Engineer: The target is an ABM domain-containing protein from Campylobacterales, and the binder is a nanobody. Where do they meet?

Target sequence: MKNIVIVASIKVKEAFKDEVYNELLKLHKATHEFDEGCIQYDLHKDLSDENSFTFVETWENAEFLSKHEEKEHFKTFVSNIDGKIENLNIQKLEKLDI

Starting nanobody: QLQLVESGGGLVQAGGSLRLSCTASGFTFLSGWFRQGPGKEREFVASIDRILGNTNYADSVKGRFTISRDNAKNTLYLQMNSLKSEDTAVYYCAAIGMYFANSESGWENYAYWGKGTRVTVSS

The two are predicted to dock like this:
Amino acid sequence: MKNIVIVASIKVKEAFKDEVYNELLKLHKATHEFDEGCIQYDLHKDLSDENSFTFVETWENAEFLSKHEEKEHFKTFVSNIDGKIENLNIQKLEKLDI
Amino acid sequence: QLQLVESGGGLVQAGGSLRLSCTASGFTFLSGWFRQGPGKEREFVASIDRILGNTNYADSVKGRFTISRDNAKNTLYLQMNSLKSEDTAVYYCAAIGMYFANSESGWENYAYWGKGTRVTVSS
Repeated sequence: MKNIVIVASIKVKEAFKDEVYNELLKLHKATHEFDEGCIQYDLHKDLSDENSFTFVETWENAEFLSKHEEKEHFKTFVSNIDGKIENLNIQKLEKLDI
Repeated sequence: QLQLVESGGGLVQAGGSLRLSCTASGFTFLSGWFRQGPGKEREFVASIDRILGNTNYADSVKGRFTISRDNAKNTLYLQMNSLKSEDTAVYYCAAIGMYFANSESGWENYAYWGKGTRVTVSS
């Protein structure tokens, strides 16, 4: 079974940091509560940049990850951060069996 | 079930302009235009990133075509100016979710496609 690991890093515009942080917390809570196939969904602050945050996620498969993107809480998150983000980087990873 | 519907294609003389539209039935993240000319493979034209608003263009259209979007209407636009005969193609609207976008220009990377709208540029 091939789980998908996501490392999603977001750099927030300084003027919107508190607002976007609140949106990140809402997304975190809703994902744990409602999103099937979510094995891990952990929010991290960046120790070198106070305006950067990283989700480390594990999903059972691509279908569940796709369903996550279709959820109203995900769509609301994206709408609420529009124009408030300086950078976004997403890595999709497969854990090696070693 | 995201659906994409293109419009605005037609016949135009070289040097002319057309504006293509693509209406999405729902929310999109990375959106773009591709085209397929007679006997050719589908090729990238332009893309726009919803979150950062960055645009990318194929070299062959840079300076002549402009991609834009209206997020409130879920509509993607392609303004095509200074059209050339080599721009003749079926133009496709395409989209993909945030987690699945590996390359803006790779057609295999896009999950959702419109039926296409034909653009014919006469000399």

Analyst: The site spans a helical stretch of the target, including Leu65, Glu69, Phe74 and Val78, a loop bearing Ile85, and strands carrying Glu57, Leu88 and Ile90. Numbering is sequential along each chain, with no antibody scheme. All structures and binding outcomes here are computed predictions, not measurements.

Engineer: What does Tyr99→Val do to the nanobody?

Analyst: Tyr99 lies against target Ile6, Leu65, Phe74 and Ile90, among others, and hydrogen-bonds to Glu57 and His68. With valine, predicted affinity falls. No reliable pose emerges, probably because valine lacks both the ring's reach and its hydroxyl.

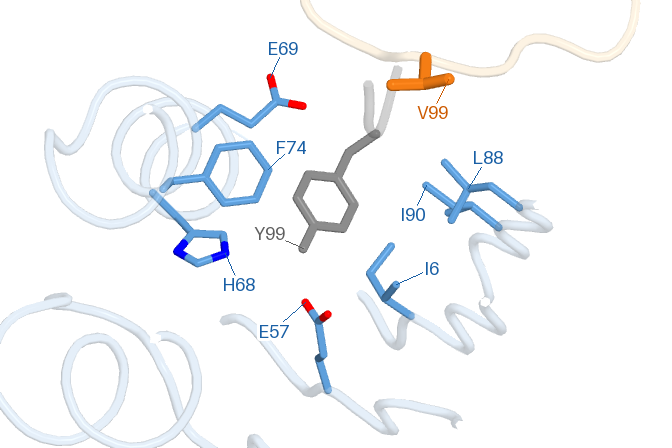
Tyr99→Val overlaid on the earlier pose, with the old side chain gray, the new one orange, and target residues including Glu57 and His68 blue. Throughout, dashed lines are the polar contacts of just the one model drawn; the discussion ignores those that don't recur across predictions.

Engineer: And Arg50→Asn/Phe100→Asn?

Analyst: Arg50 grazes target Val78, Ser79 and Asp82, while Phe100 rests on Leu65. The variant is a poorer predicted binder. Its placement is uncertain; losing hydrophobic cover over Leu65 may matter, but either change could be responsible.

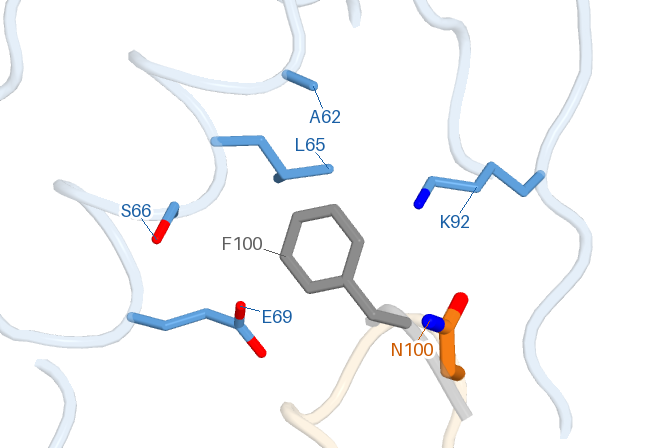
Phe100→Asn near target Leu65, Ser66 and Glu69.

Engineer: How about Ile96→Val/Met98→Leu/Ala111→Glu?

Analyst: Only Met98 steadily touches the target, at Phe74, Leu88 and Ile90, with a backbone hydrogen bond to Glu69. Predicted affinity rises, making this the incumbent, the design that further changes build on. Leu98 keeps the bond and the Ile90 contact, while Val96 and Glu111 make no lasting contact. The contacts don't explain the gain.

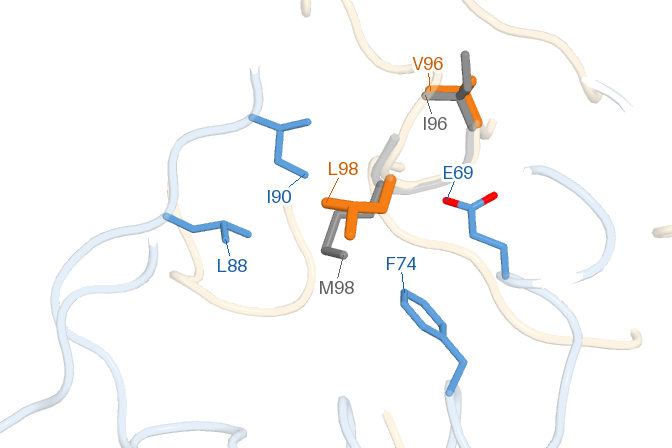
Met98→Leu/Ile96→Val with target Glu69, Phe74, Leu88 and Ile90.

Engineer: What happens with Asn109→Asp/Glu111→Ala?

Analyst: Neither old residue has a steady partner on the target. Predicted affinity falls sharply, leaving no dependable pose. Moving a negative charge might disturb the nanobody's long binding loop, though the two changes cannot be separated.

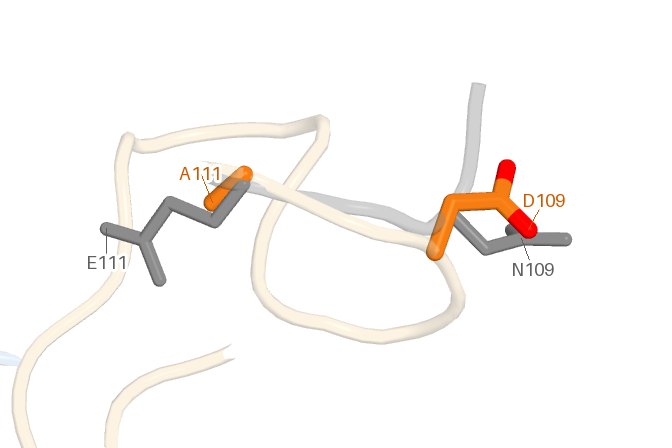
Asn109→Asp/Glu111→Ala overlaid on the earlier pose.

Engineer: And Asn54→Arg?

Analyst: Asn54 makes no persistent target contact. The change is expected to enhance affinity and joins the incumbent. Arg54 hydrogen-bonds to target Asn87, plausibly thanks to its longer reach. Nanobody Phe29 also gains contact with target Phe74 and Val78, and nanobody Leu98 with target Leu88.

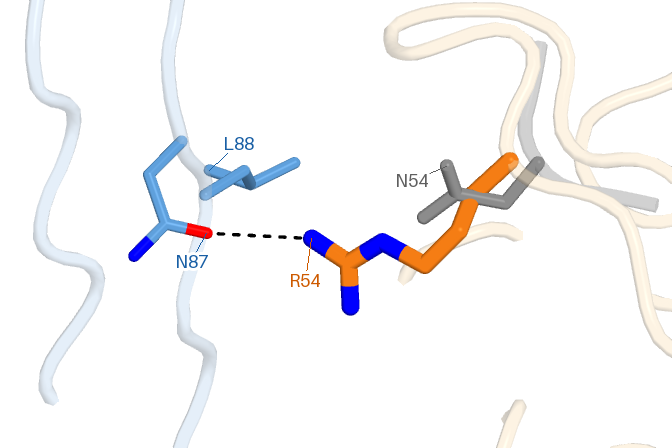
Asn54→Arg beside target Asn87 and Leu88.

Engineer: What about Phe29→Trp/Leu52→Asn/Phe100→Trp?

Analyst: Phe29 meets target Glu69, Phe74 and Val78; Leu52 meets target Ile85 and Asn87; Phe100 covers target Leu65, Ser66 and Glu69. The combination is predicted to be severely damaging, with no trustworthy pose. The tryptophans may crowd the helical surface, and asparagine may suit Ile85 poorly.

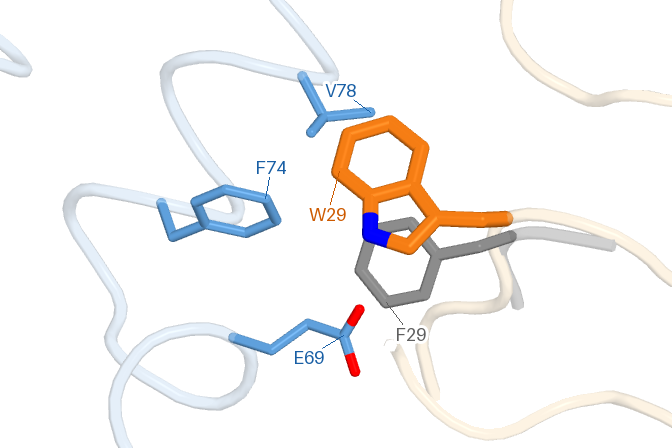
Phe29→Trp overlaid on the earlier pose near target Glu69, Phe74 and Val78.

Engineer: How does Ser103→Asn/Glu104→Pro fare?

Analyst: Neither position holds onto the target, and the pair is expected to reduce affinity. The replacements make no steady contact either, so the cause is unclear. Proline could restrict the loop's backbone unfavorably.

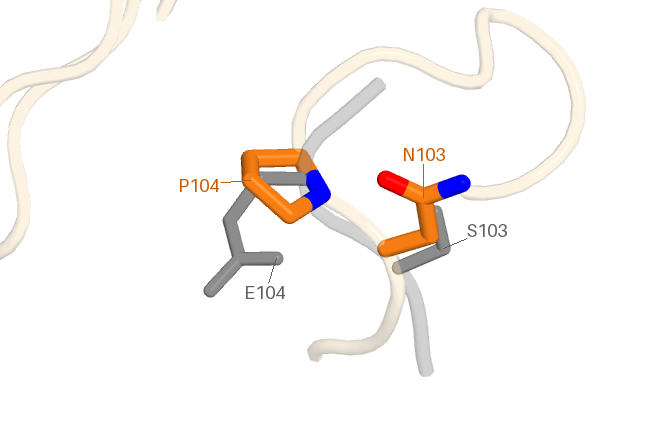
Ser103→Asn/Glu104→Pro in the nanobody.

Engineer: What does Leu98→Met do alone?

Analyst: Leu98 sits against target Phe74, Leu88 and Ile90, with its backbone bonded to Glu69. Restoring methionine lowers predicted affinity. The partners are identical, so leucine's advantage may lie in a branched, less flexible shape that fits this hydrophobic patch better.

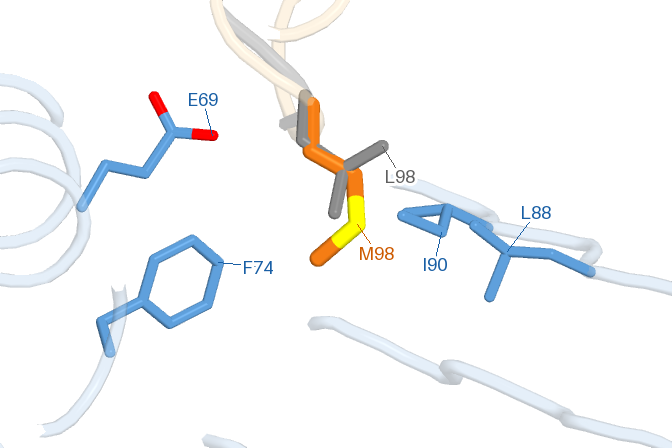
Leu98→Met among target Glu69, Phe74, Leu88 and Ile90.

Engineer: And Leu52→Phe?

Analyst: Leu52 touches target Ile85 and Asn87. Phenylalanine gives a much poorer predicted binder. The ring adds target Glu86 and Leu88, but nanobody Phe29 loses target Phe74 and Val78. Extra bulk here may shift the nanobody away from more valuable packing on the helix.

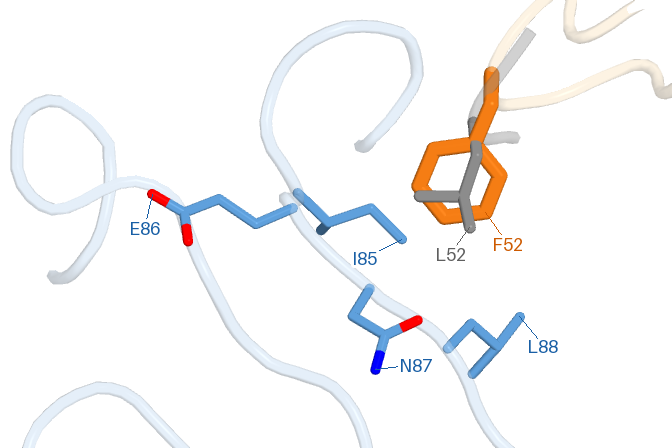
Leu52→Phe beside target Ile85, Glu86, Asn87 and Leu88.

Engineer: What comes of Phe29→Leu/Leu52→His?

Analyst: Phe29 covers target Glu69, Phe74 and Val78, and Leu52 lies by target Ile85 and Asn87. Predicted affinity falls steeply, and the pose is unresolved. Losing the ring at 29, adding a polar ring at 52, or both could weaken hydrophobic packing.

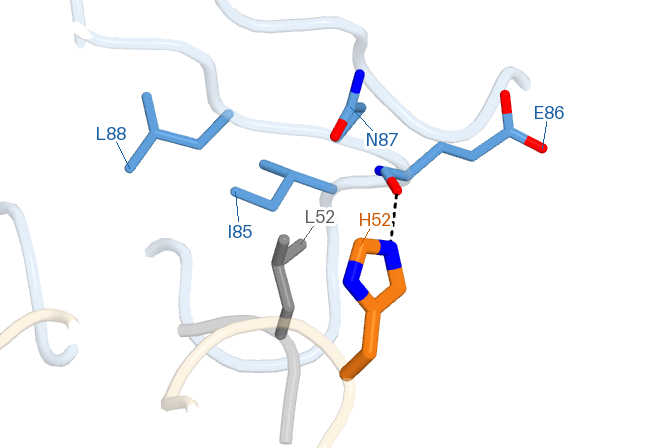
Leu52→His near target Ile85 and Asn87.

Engineer: And Arg50→Leu?

Analyst: In the incumbent, Arg50 leans on target Val78. The change is predicted to be damaging. Leu50 retains that contact and nanobody Asn102 gains a hydrogen bond to target Lys92, but nanobody Tyr99 loses target Ile90. That rearrangement may cost more than the new bond returns.

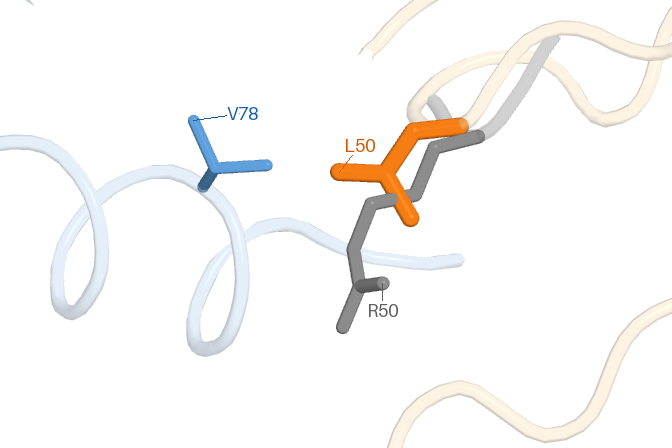
Arg50→Leu beside target Val78.

Engineer: How about Val96→Ile/Leu98→Met?

Analyst: Val96 has no steady partner, while Leu98 contacts target Glu69, Phe74, Leu88 and Ile90. This is expected to reduce affinity greatly. Met98 keeps all but Leu88, and Ile96 gains nothing. The loss exceeds that from methionine alone, suggesting that Val96 helps indirectly, perhaps by positioning the loop.

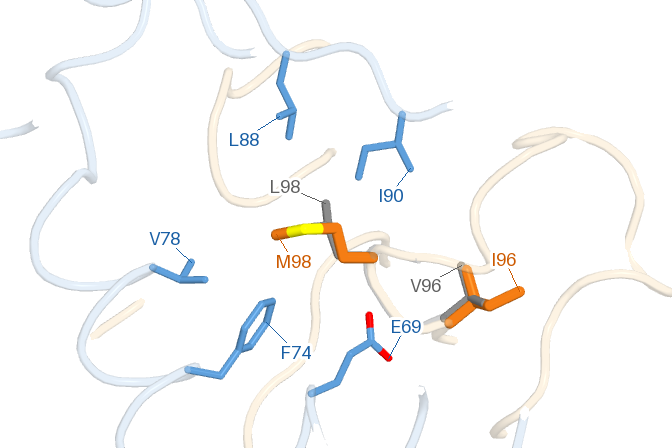
Leu98→Met/Val96→Ile with target Phe74, Leu88 and Ile90.

Engineer: What does Asn102→Thr do?

Analyst: Asn102 has no consistent target contact in the incumbent. Predicted affinity falls. Threonine has none either, so the contacts offer no explanation.

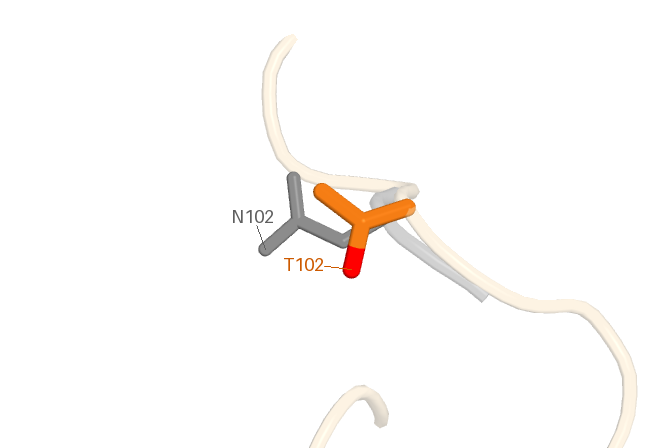
Asn102→Thr in the nanobody.

Engineer: And Phe29→Arg/Arg50→Tyr/Tyr99→Asn?

Analyst: Phe29 and Arg50 both touch target Val78, and Tyr99 fills the pocket by target Glu57 and His68. The variant is a far poorer predicted binder and cannot be placed reliably. Replacing two well-packed rings with charged or polar groups is a likely cause, though Tyr50 may contribute.

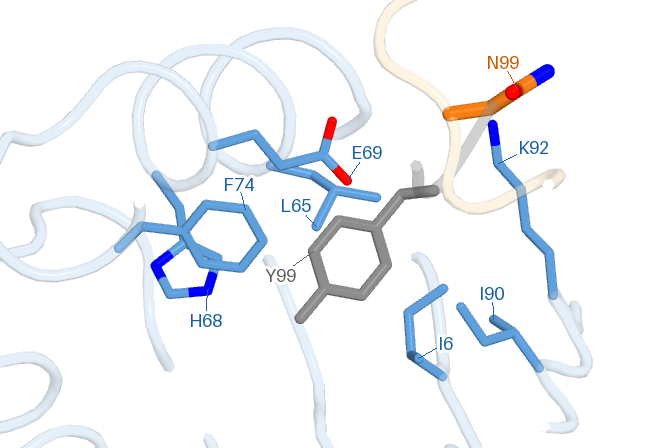
Tyr99→Asn among target Ile6, Leu65, His68 and Phe74.

Engineer: What about Ile51→Leu?

Analyst: Ile51 nestles against target Val78, Ile85 and Leu88. Leucine is predicted to be tolerated, with affinity about level, so the incumbent keeps isoleucine. Leu51 trades target Leu88 for Ile81, and nanobody Leu52 picks up target Glu86. The two hydrophobic arrangements appear roughly equivalent.

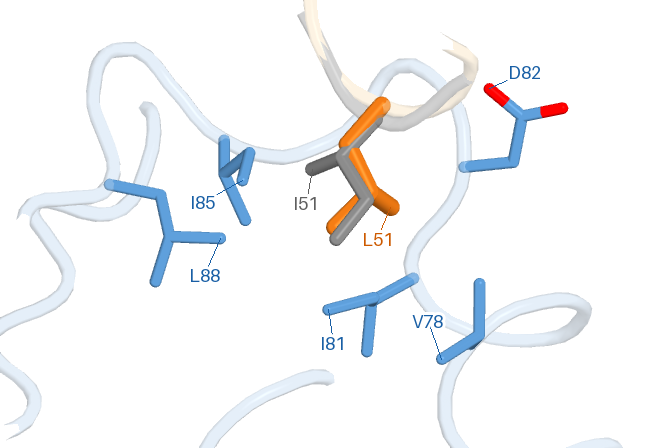
Ile51→Leu among target Val78, Ile81, Ile85 and Leu88.

Engineer: How does Phe29→Trp/Ile51→Phe/Arg54→Leu fare?

Analyst: Phe29 and Ile51 share the hydrophobic surface around target Val78, while Arg54 bonds to target Asn87. Predicted affinity falls heavily, with no credible pose. The larger side chains may overfill the site, and leucine cannot make arginine's side-chain hydrogen bonds, but no single cause is isolated.

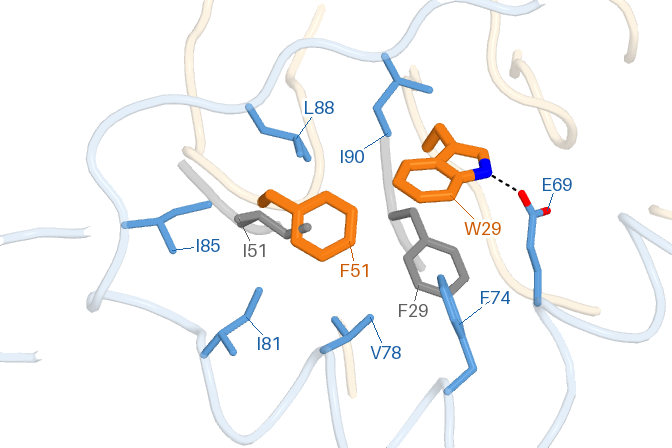
Ile51→Phe/Phe29→Trp near target Phe74, Val78, Ile81 and Ile85.

Engineer: And Phe29→Tyr/Ile51→Leu?

Analyst: Phe29 contacts target Glu69, Phe74 and Val78, and Ile51 contacts target Val78, Ile85 and Leu88. The pair is predicted to be advantageous and becomes the incumbent. Tyr29 preserves the ring's packing and adds a hydrogen bond to the target's Glu69 backbone, while Leu51 again swaps Leu88 for Ile81. Since Leu51 alone is neutral, the new hydroxyl probably supplies the gain.

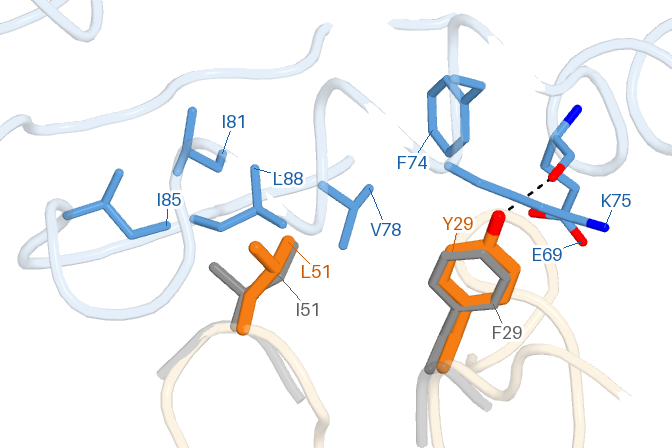
Ile51→Leu/Phe29→Tyr with target Glu69, Phe74, Val78 and Ile81.

Engineer: Which design is best overall?

Analyst: This incumbent, a far better predicted binder than the start, with a confidently modelled interface. It carries Phe29→Tyr/Ile51→Leu/Asn54→Arg/Ile96→Val/Met98→Leu/Ala111→Glu.

Final nanobody: QLQLVESGGGLVQAGGSLRLSCTASGFTYLSGWFRQGPGKEREFVASIDRLLGRTNYADSVKGRFTISRDNAKNTLYLQMNSLKSEDTAVYYCAAVGLYFANSESGWENYEYWGKGTRVTVSS

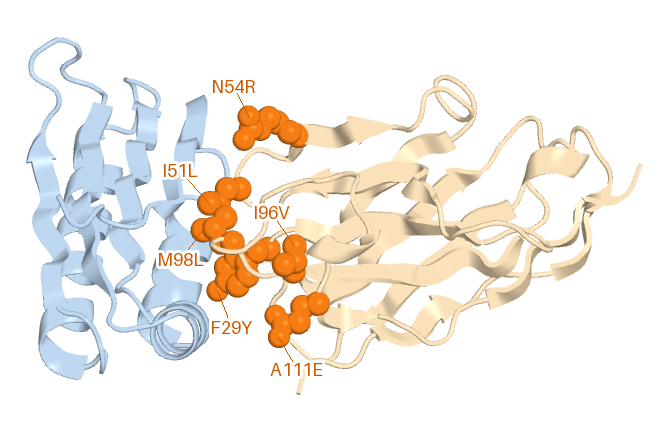
The final complex, with the target pale blue, the nanobody pale orange, and side chains that differ from the start as orange spheres.

Engineer: What does this target want from a binder?

Analyst: The predictions favor closely fitted hydrophobic side chains with well-placed hydrogen bonds. Tyrosine suits position 99, reaching target Glu57 and His68, and position 29, covering target Phe74 and Val78 while bonding to the Glu69 backbone. Leucine is preferred at 98, against target Leu88 and Ile90, and at 52, against target Ile85; position 51 accepts leucine or isoleucine. Nanobody Phe27 and Phe100 extend the packing to target Lys75 and Leu65, respectively.

Around that core, they favor keeping nanobody Arg50, Val96, Asn102 and Arg54, although Arg54's bond to target Asn87 is not among the final contacts. Those do include a hydrogen bond from nanobody Asn71 to target Asp82.

They argue against shrinking Tyr99 or putting a bulky ring at 52. Tryptophan at 29 is also suspect, though it appears only in combinations. Changes along the binder's long loop deserve caution too, since they can lower predicted affinity even at positions with no steady target contact.